The target is an acyltransferase from Leptospira.

Target sequence: MGRLYLYGADGEIRIGNDCSINTNVVVGGSGGLISIGNDVLIGPNVVLRTADHGTELGELMRKQRHKRGTIIIEDDVWIASNVVVTKDVKISVGSVIAAGAVVTRDTEPYSVNAGIPAKKIGMRRK

Starting minibinder sequence: MTRIFTGGYEFQVVIAESLREVDITVFREGESRPIDRVLFRPSDAAKSFGLVLNEVINFSMEYARQ

Modelled complex:
Amino acid sequence: MGRLYLYGADGEIRIGNDCSINTNVVVGGSGGLISIGNDVLIGPNVVLRTADHGTELGELMRKQRHKRGTIIIEDDVWIASNVVVTKDVKISVGSVIAAGAVVTRDTEPYSVNAGIPAKKIGMRRK
Amino acid sequence: MTRIFTGGYEFQVVIAESLREVDITVFREGESRPIDRVLFRPSDAAKSFGLVLNEVINFSMEYARQ
């Protein structure tokens, strides 16, 4: 029988108005901050990782402290199905993240982003 | 304990080790006196901490939409 200790115990989640957060959206990591603006759509099976293990050579990674961080999702963002967002990423206002992408860097406002790692592939149309 | 802020409320969330029971204390944001306490029961499908937390996030959003 496993013990569940303090998972997200010091974590904070802020969510604006009129958001839709679908099924199996996992907020992972030990603590950290997630800030979600207004009118955000998050598809199913999305992972928001606010922490990483340390990776310094000379010590087992499972014994290294987590490096905590922040994920910021601004207004009018659509994160499609099966996306992973890593810590310290800002998904800028109006961005679209295509299904299956792994977002490791900030996005540009109103951009369309896809792939592993996610890259800008276009802009939203008028 | 996880804190969720949405719709002008703060939800202080304690998830039981069994993952079958969640104690949610509701505050108006910035106030020290709670306005509600909810014993939330996750769906049978929510078998991990992350899935339980996902359901609690949605509960908090729905609560705030009153």

All structures and changes in binding described here are computed predictions, not measurements.

## Trial 1: Position 54

What happens when N54S shortens a side chain on the binder's helix?

Result: Predicted binding is about the same. Asn54 hydrogen-bonds to the backbone of target Asn22, Asn24 and Val25 and rests against Val25. Serine retains only the hydrogen bond to Val25, and the contacts do not explain why the loss costs so little. The starting design remains the running best.

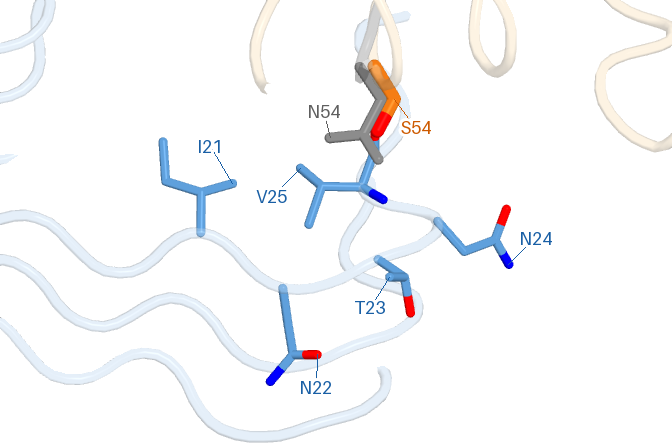
N54S beside target Ile21 through Val25, with the old side chain in gray, the new one in orange and the target's residues in blue. Only one of the repeated predictions is pictured each time, with dashes for its possible hydrogen bonds; the text goes by what most predictions agree on, which may be fewer bonds.

## Trial 2: Position 5

How does F5Y, which adds a hydroxyl in the binder's first strand, affect the design?

Result: The prediction is essentially unchanged. Like phenylalanine, tyrosine lies against target Glu12 and Arg14 and forms backbone hydrogen bonds with target Ile13 and Ile15. The hydroxyl finds no partner, and binder Arg3 loses its salt bridge to target Glu12. Phe5 stays.

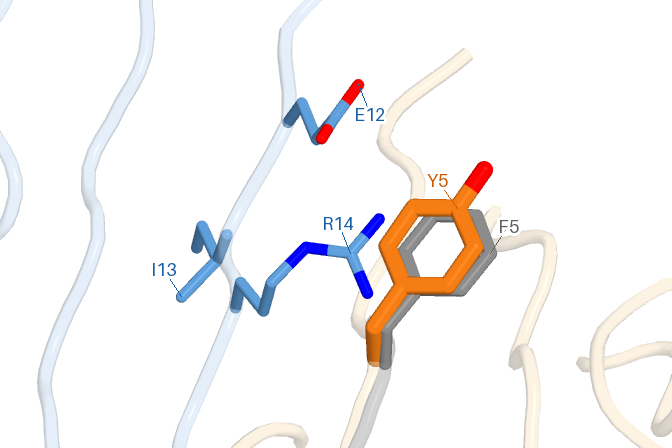
F5Y with target Glu12, Ile13 and Arg14.

## Trial 3: Positions 3 and 57

What does R3Q+I57K do, removing a charge from the first strand and adding one to the helix?

Result: The mutant falls far behind in the prediction. In the running best, binder Arg3 pairs with the backbone of target Gly11 and Ile13 and forms a salt bridge with Glu12, while binder Ile57 touches target Ile13. The mutant cannot be placed reliably on the target, so its contacts are unknown. Lysine may be ill suited to a hydrophobic contact, but the two effects cannot be separated. Neither mutation is kept.

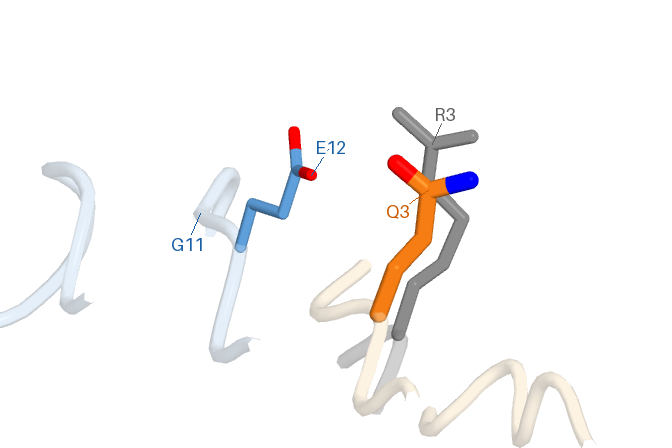
The R3Q site with target Gly11 and Glu12.

## Trial 4: Positions 3 and 29

How does the binder fare with R3Y+E29Q, which neutralizes two charged residues?

Result: It is a much poorer predicted binder. Binder Tyr3 preserves the backbone pairing with target Gly11 and Ile13 but cannot form a salt bridge with Glu12. In a binder loop, Gln29 has no lasting contact, whereas Glu29 pairs with target Arg14. Losing both charge pairs plausibly explains the drop, though each mutation's share is unknown. Both are discarded.

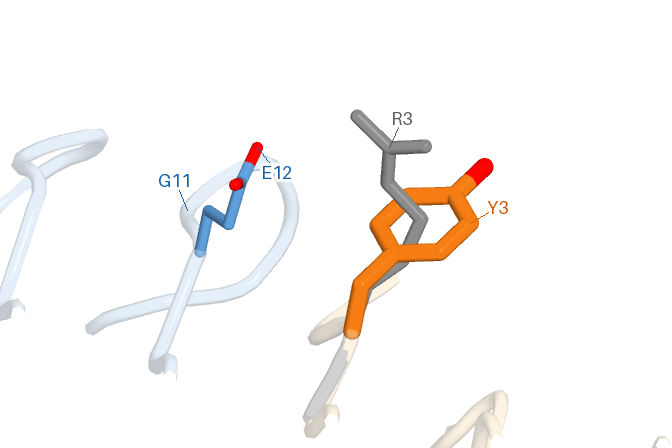
The R3Y site with target Gly11 and Glu12.

## Trial 5: Position 18

What follows when S18D places a negative charge in a binder loop?

Result: The mutant outperforms the running best in silico. Ser18 has no persistent contact, while Asp18 forms a salt bridge with target Arg3. Nearby, binder Ala16 now meets target Arg3 and Tyr5, and binder Ile15 gains a backbone hydrogen bond with target Leu6. The charge pair may help hold the target's N-terminal segment against the binder's second strand. S18D is carried forward.

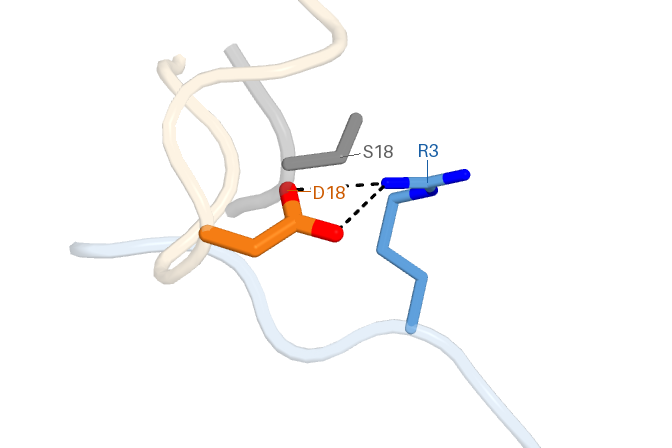
S18D with target Arg3.

## Trial 6: Position 54

With Asp18 in place, what is the effect of N54S?

Result: This time it underperforms in silico. Here binder Asn54 hydrogen-bonds to the backbone of target Val25 and also leans on that residue. Serine keeps the bond but loses the packing. That loss is an incomplete explanation, since it goes unpunished in trial 1, and the cost seems to depend on the rest of the interface. Asn54 stays.

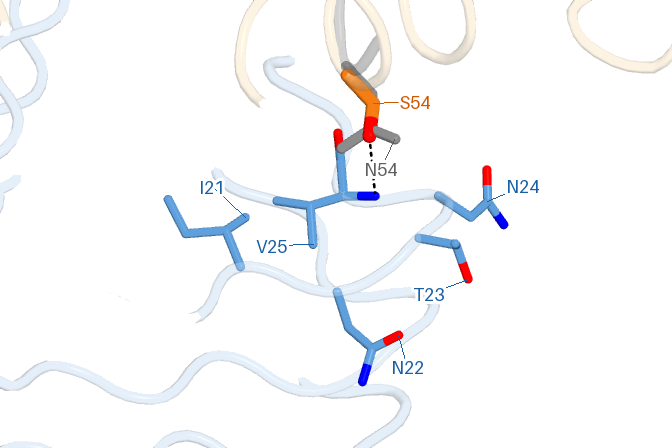
N54S with target Ile21 through Val25.

## Trial 7: Position 3

What comes of R3L, a hydrophobic replacement in the binder's first strand?

Result: Leucine gives a poorer predicted binder. Backbone pairing with target Gly11 and Ile13 survives, but the salt bridge to target Glu12 becomes a simple packing contact. An acidic neighbor probably favors arginine. Still, the bridge also disappears in trial 2 without penalty, so it may not be the whole story. The binder keeps Arg3.

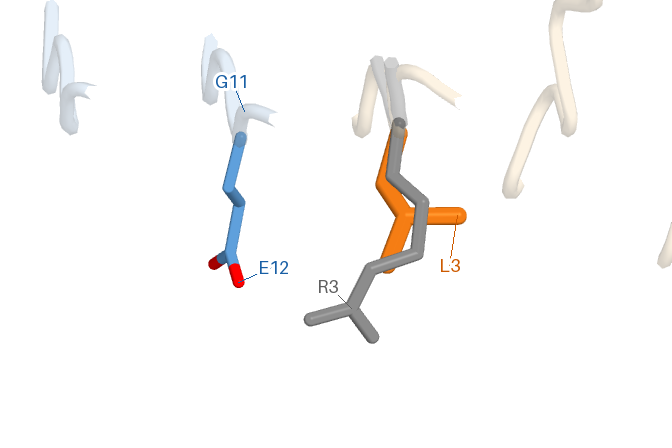
R3L with target Gly11 and Glu12.

## Trial 8: Position 58

How does N58Q, which lengthens an amide side chain on the helix, change things?

Result: It comes out ahead in the prediction. In the running best, binder Asn58 only grazes target Ile21 and Asn22. Gln58 hydrogen-bonds to the backbone of Ile21, a bond asparagine makes in the starting design, and binder Asn54 regains its bond to the backbone of target Asn22. The extra methylene likely lets the amide reach the loop more comfortably. N58Q joins S18D in the running best.

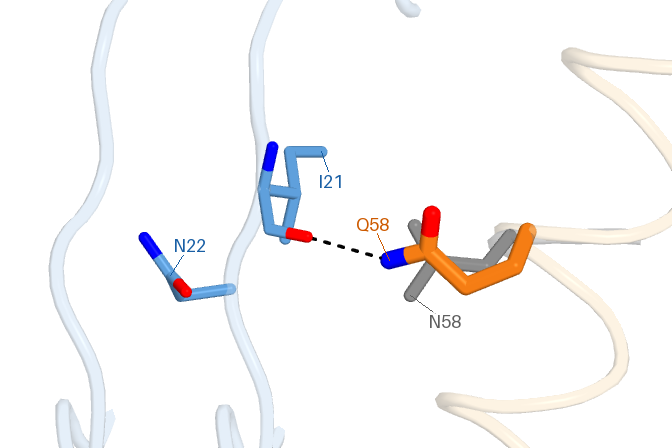
N58Q with target Ile21 and Asn22.

## Trial 9: Position 5

What does F5Y do alongside Asp18 and Gln58?

Result: The two designs are about level in silico. Either ring sits against target Glu12 and Arg14, with the same backbone bonds to target Ile13 and Ile15. The salt bridge between binder Arg3 and target Glu12 again drops out. The site appears to accept either aromatic residue, and Phe5 is retained.

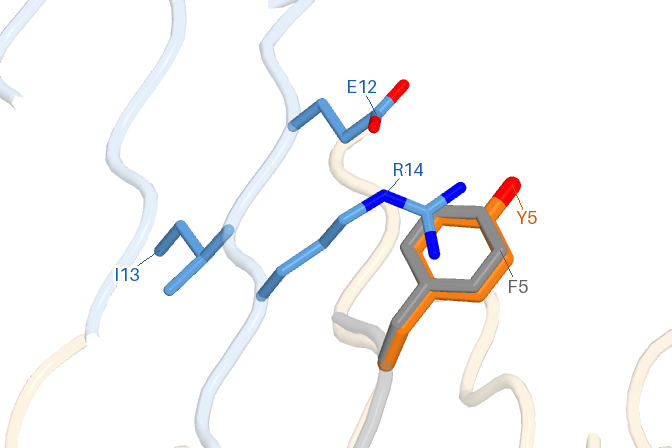
F5Y with target Glu12, Ile13 and Arg14.

## Trial 10: Position 58

What happens when Q58R puts a longer, charged side chain on the helix?

Result: Predicted binding hardly moves. Binder Arg58 keeps the hydrogen bond to the backbone of target Ile21 and adds contact with target Asn22 and Thr23. This suggests that reaching the backbone with a donor matters more than covering additional surface. Gln58 stays.

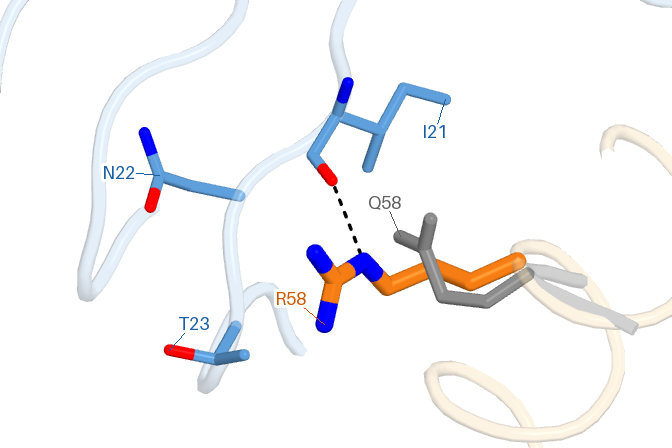
Q58R with target Ile21, Asn22 and Thr23.

## Trial 11: Position 3

How does R3L fare now that the binder carries Gln58?

Result: The mutant comes out behind in the prediction. Leucine again preserves the backbone pairing and touches target Glu12 without matching its charge. Target Tyr7 also loses its backbone bond with binder Met1 and its contact with binder Val14, so the effect may extend beyond the salt bridge. The mutation is dropped.

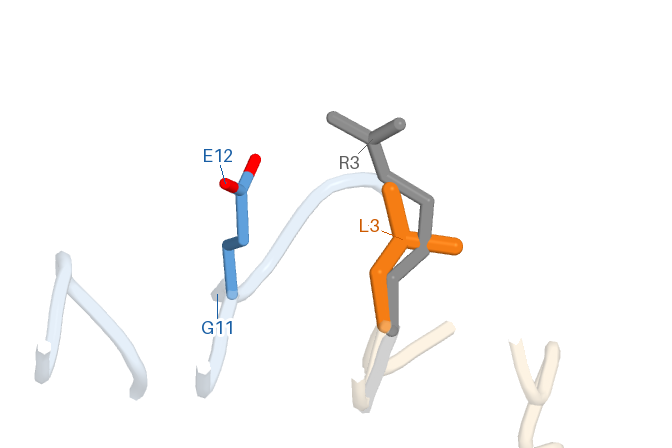
R3L with target Gly11 and Glu12.

## Trial 12: Positions 16 and 61

What is the effect of A16Y+M61V, enlarging a loop residue and shrinking a helix residue?

Result: The pair underperforms in silico. Binder Ala16 touches target Arg3 and Tyr5, whereas Tyr16 touches only Arg3. Binder Met61 reaches target Ile15, Cys19 and Ile21, whereas Val61 reaches only Ile15. Binder Gln58 gains a bond to the backbone of target Asn22, but binder Met1 and Val14 separate from target Tyr7, and binder Glu17 from target Leu4. Crowding in the loop, shorter reach from the helix or both could be responsible. Neither mutation is kept.

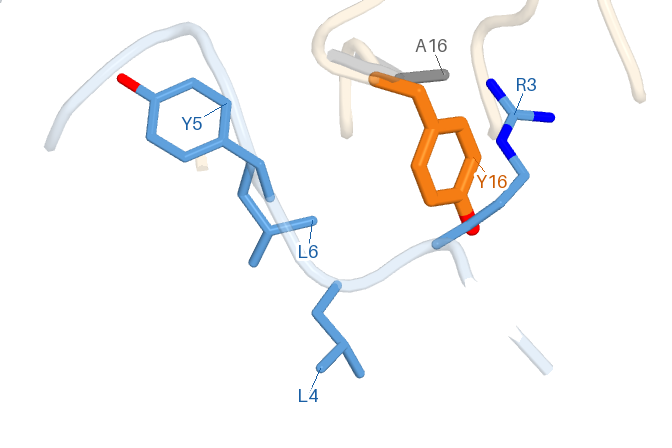
The A16Y site with target Arg3, Leu4, Tyr5 and Leu6.

## Trial 13: Positions 18 and 20

How does the binder's loop respond to D18E+R20M?

Result: This design is a poorer predicted binder. Binder Asp18 lies against target Arg3 and forms a salt bridge with it, and binder Arg20 just brushes it. Neither replacement holds a contact. Binder Ala16 also leaves target Arg3, and binder Met1 and Val14 leave target Tyr7. Glutamate keeps the charge but may place it poorly, although R20M could contribute too. The running best is unchanged.

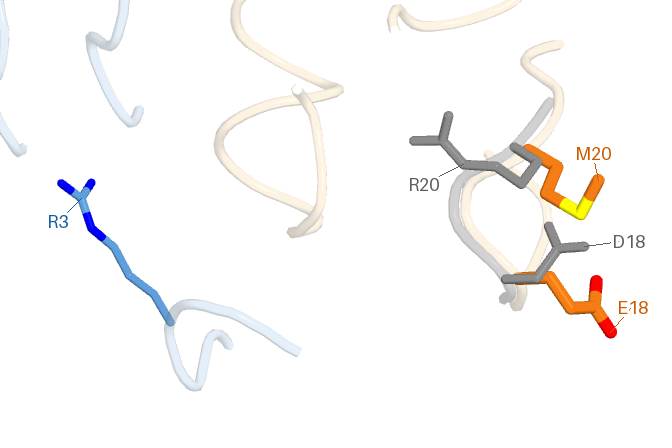
D18E+R20M with target Arg3.

## Trial 14: Position 1

What does M1W, a bulky ring at the start of the binder, bring?

Result: Tryptophan comes out behind in the prediction. Binder Met1 makes a backbone hydrogen bond with target Tyr7, which Trp1 trades for contact with target Asp10. Binder Val14 loses Tyr7 as well, and binder Asn54 loses its bond to target Asn22. The ring may displace the end of the strand. Met1 stays.

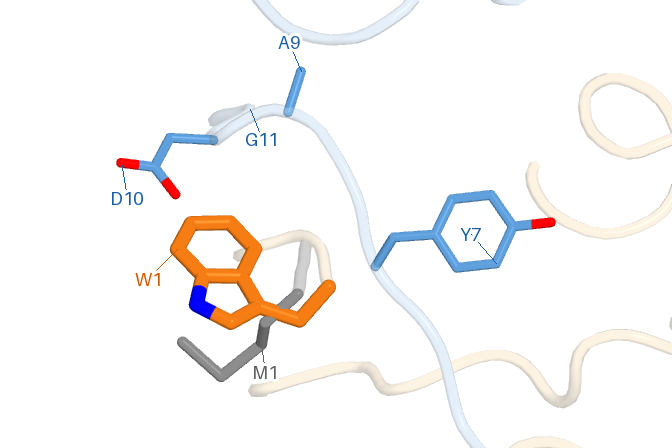
M1W with target Tyr7, Ala9, Asp10 and Gly11.

## Trial 15: Positions 7 and 21

What follows from G7S+E21D, two loop mutations in the binder?

Result: Together they underperform in silico. Binder Gly7 only skims target Ile15 and Asn17, and Ser7 gains a hydrogen bond to Asn17. Binder Glu21, however, lies against target Arg3, forms a salt bridge with it and hydrogen-bonds to target Tyr5, and Asp21 does none of this. Binder Met1 also loses its bond to target Tyr7. Aspartate is probably too short here, though neither mutation is tested alone. Both are set aside.

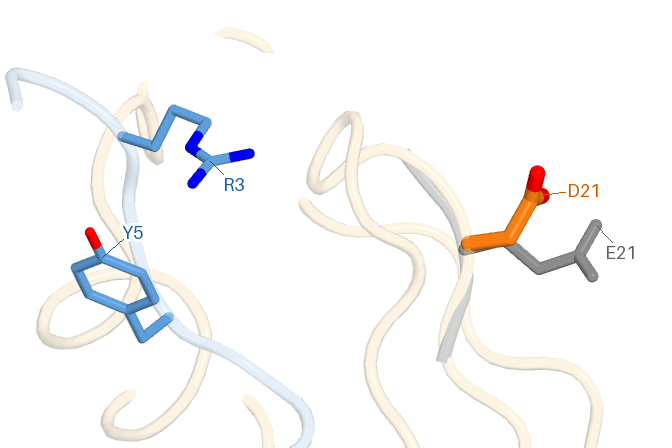
The E21D site with target Arg3 and Tyr5.

## Trial 16: Positions 15 and 49

How does I15L+F49R, altering the second strand and the helix, affect the design?

Result: It is a better predicted binder. Binder Leu15 keeps isoleucine's backbone hydrogen bond with target Leu6. Binder Phe49 rests against Leu6, whereas Arg49 only brushes target Ser30. New backbone bonds link binder Met1 to target Gly8 and binder Gly50 to target Val27, and binder Thr2 meets target Ile13. Meanwhile, binder Asn54 loses its bond to target Val25, and binder Met61 leaves target Ile15 and Cys19. The gain may come from this resettling, since the mutated residues' own contacts do not explain it. Neither can be credited alone, and both are kept.

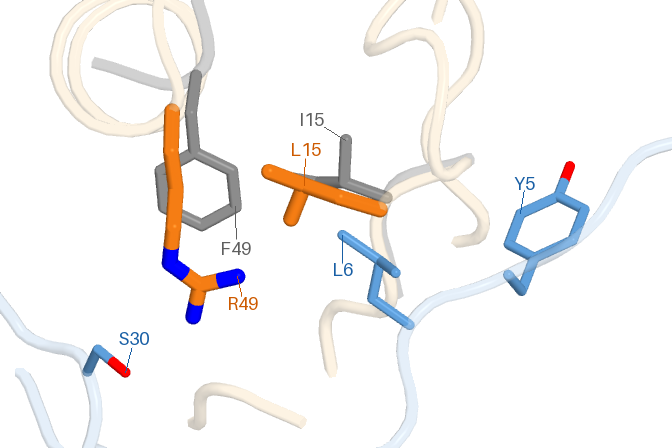
I15L+F49R with target Tyr5, Leu6 and Ser30.

## What the target wants

The overall best design carries I15L+S18D+F49R+N58Q. It is a far better predicted binder than the start, with a confidently modelled interface.

Final sequence: MTRIFTGGYEFQVVLAEDLREVDITVFREGESRPIDRVLFRPSDAAKSRGLVLNEVIQFSMEYARQ

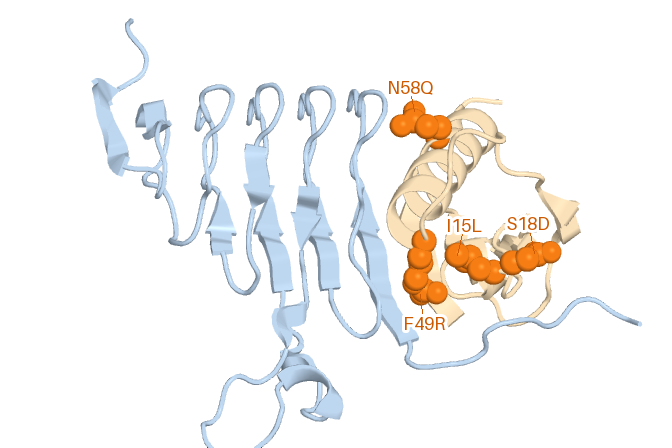
The final complex, with the target in pale blue, the binder in pale orange and the side chains that differ from the start as orange spheres.

The predictions favor a binder that pairs backbone to backbone with target Gly11, Ile13 and Ile15 through its first strand, and with target Leu4 and Leu6 through positions 17 and 15. Along the first strand, they favor methionine over tryptophan at position 1, arginine at 3 facing target Glu12, and either phenylalanine or tyrosine at 5. Binder Glu29 supplies a countercharge for target Arg14.

Around target Arg3 and Tyr5, the favored arrangement is a small residue at binder position 16 with acids of suitable length, Asp18 and Glu21. On the helix, it is Asn54 and a long donor at 58, glutamine or arginine, bonding to the target's loop backbone, while hydrophobic Ile57 covers target Ile13, Ile15 and Val27. Leu15 and Arg49 are supported only as a pair.

The predictions argue against replacing binder Arg3 with leucine, shortening Asn54 once Asp18 is present, or adding bulk at position 1. On the weaker evidence of paired mutations, they also discourage neutralizing Glu29, charging position 57, enlarging Ala16, shortening Met61, and treating aspartate and glutamate as interchangeable near target Arg3.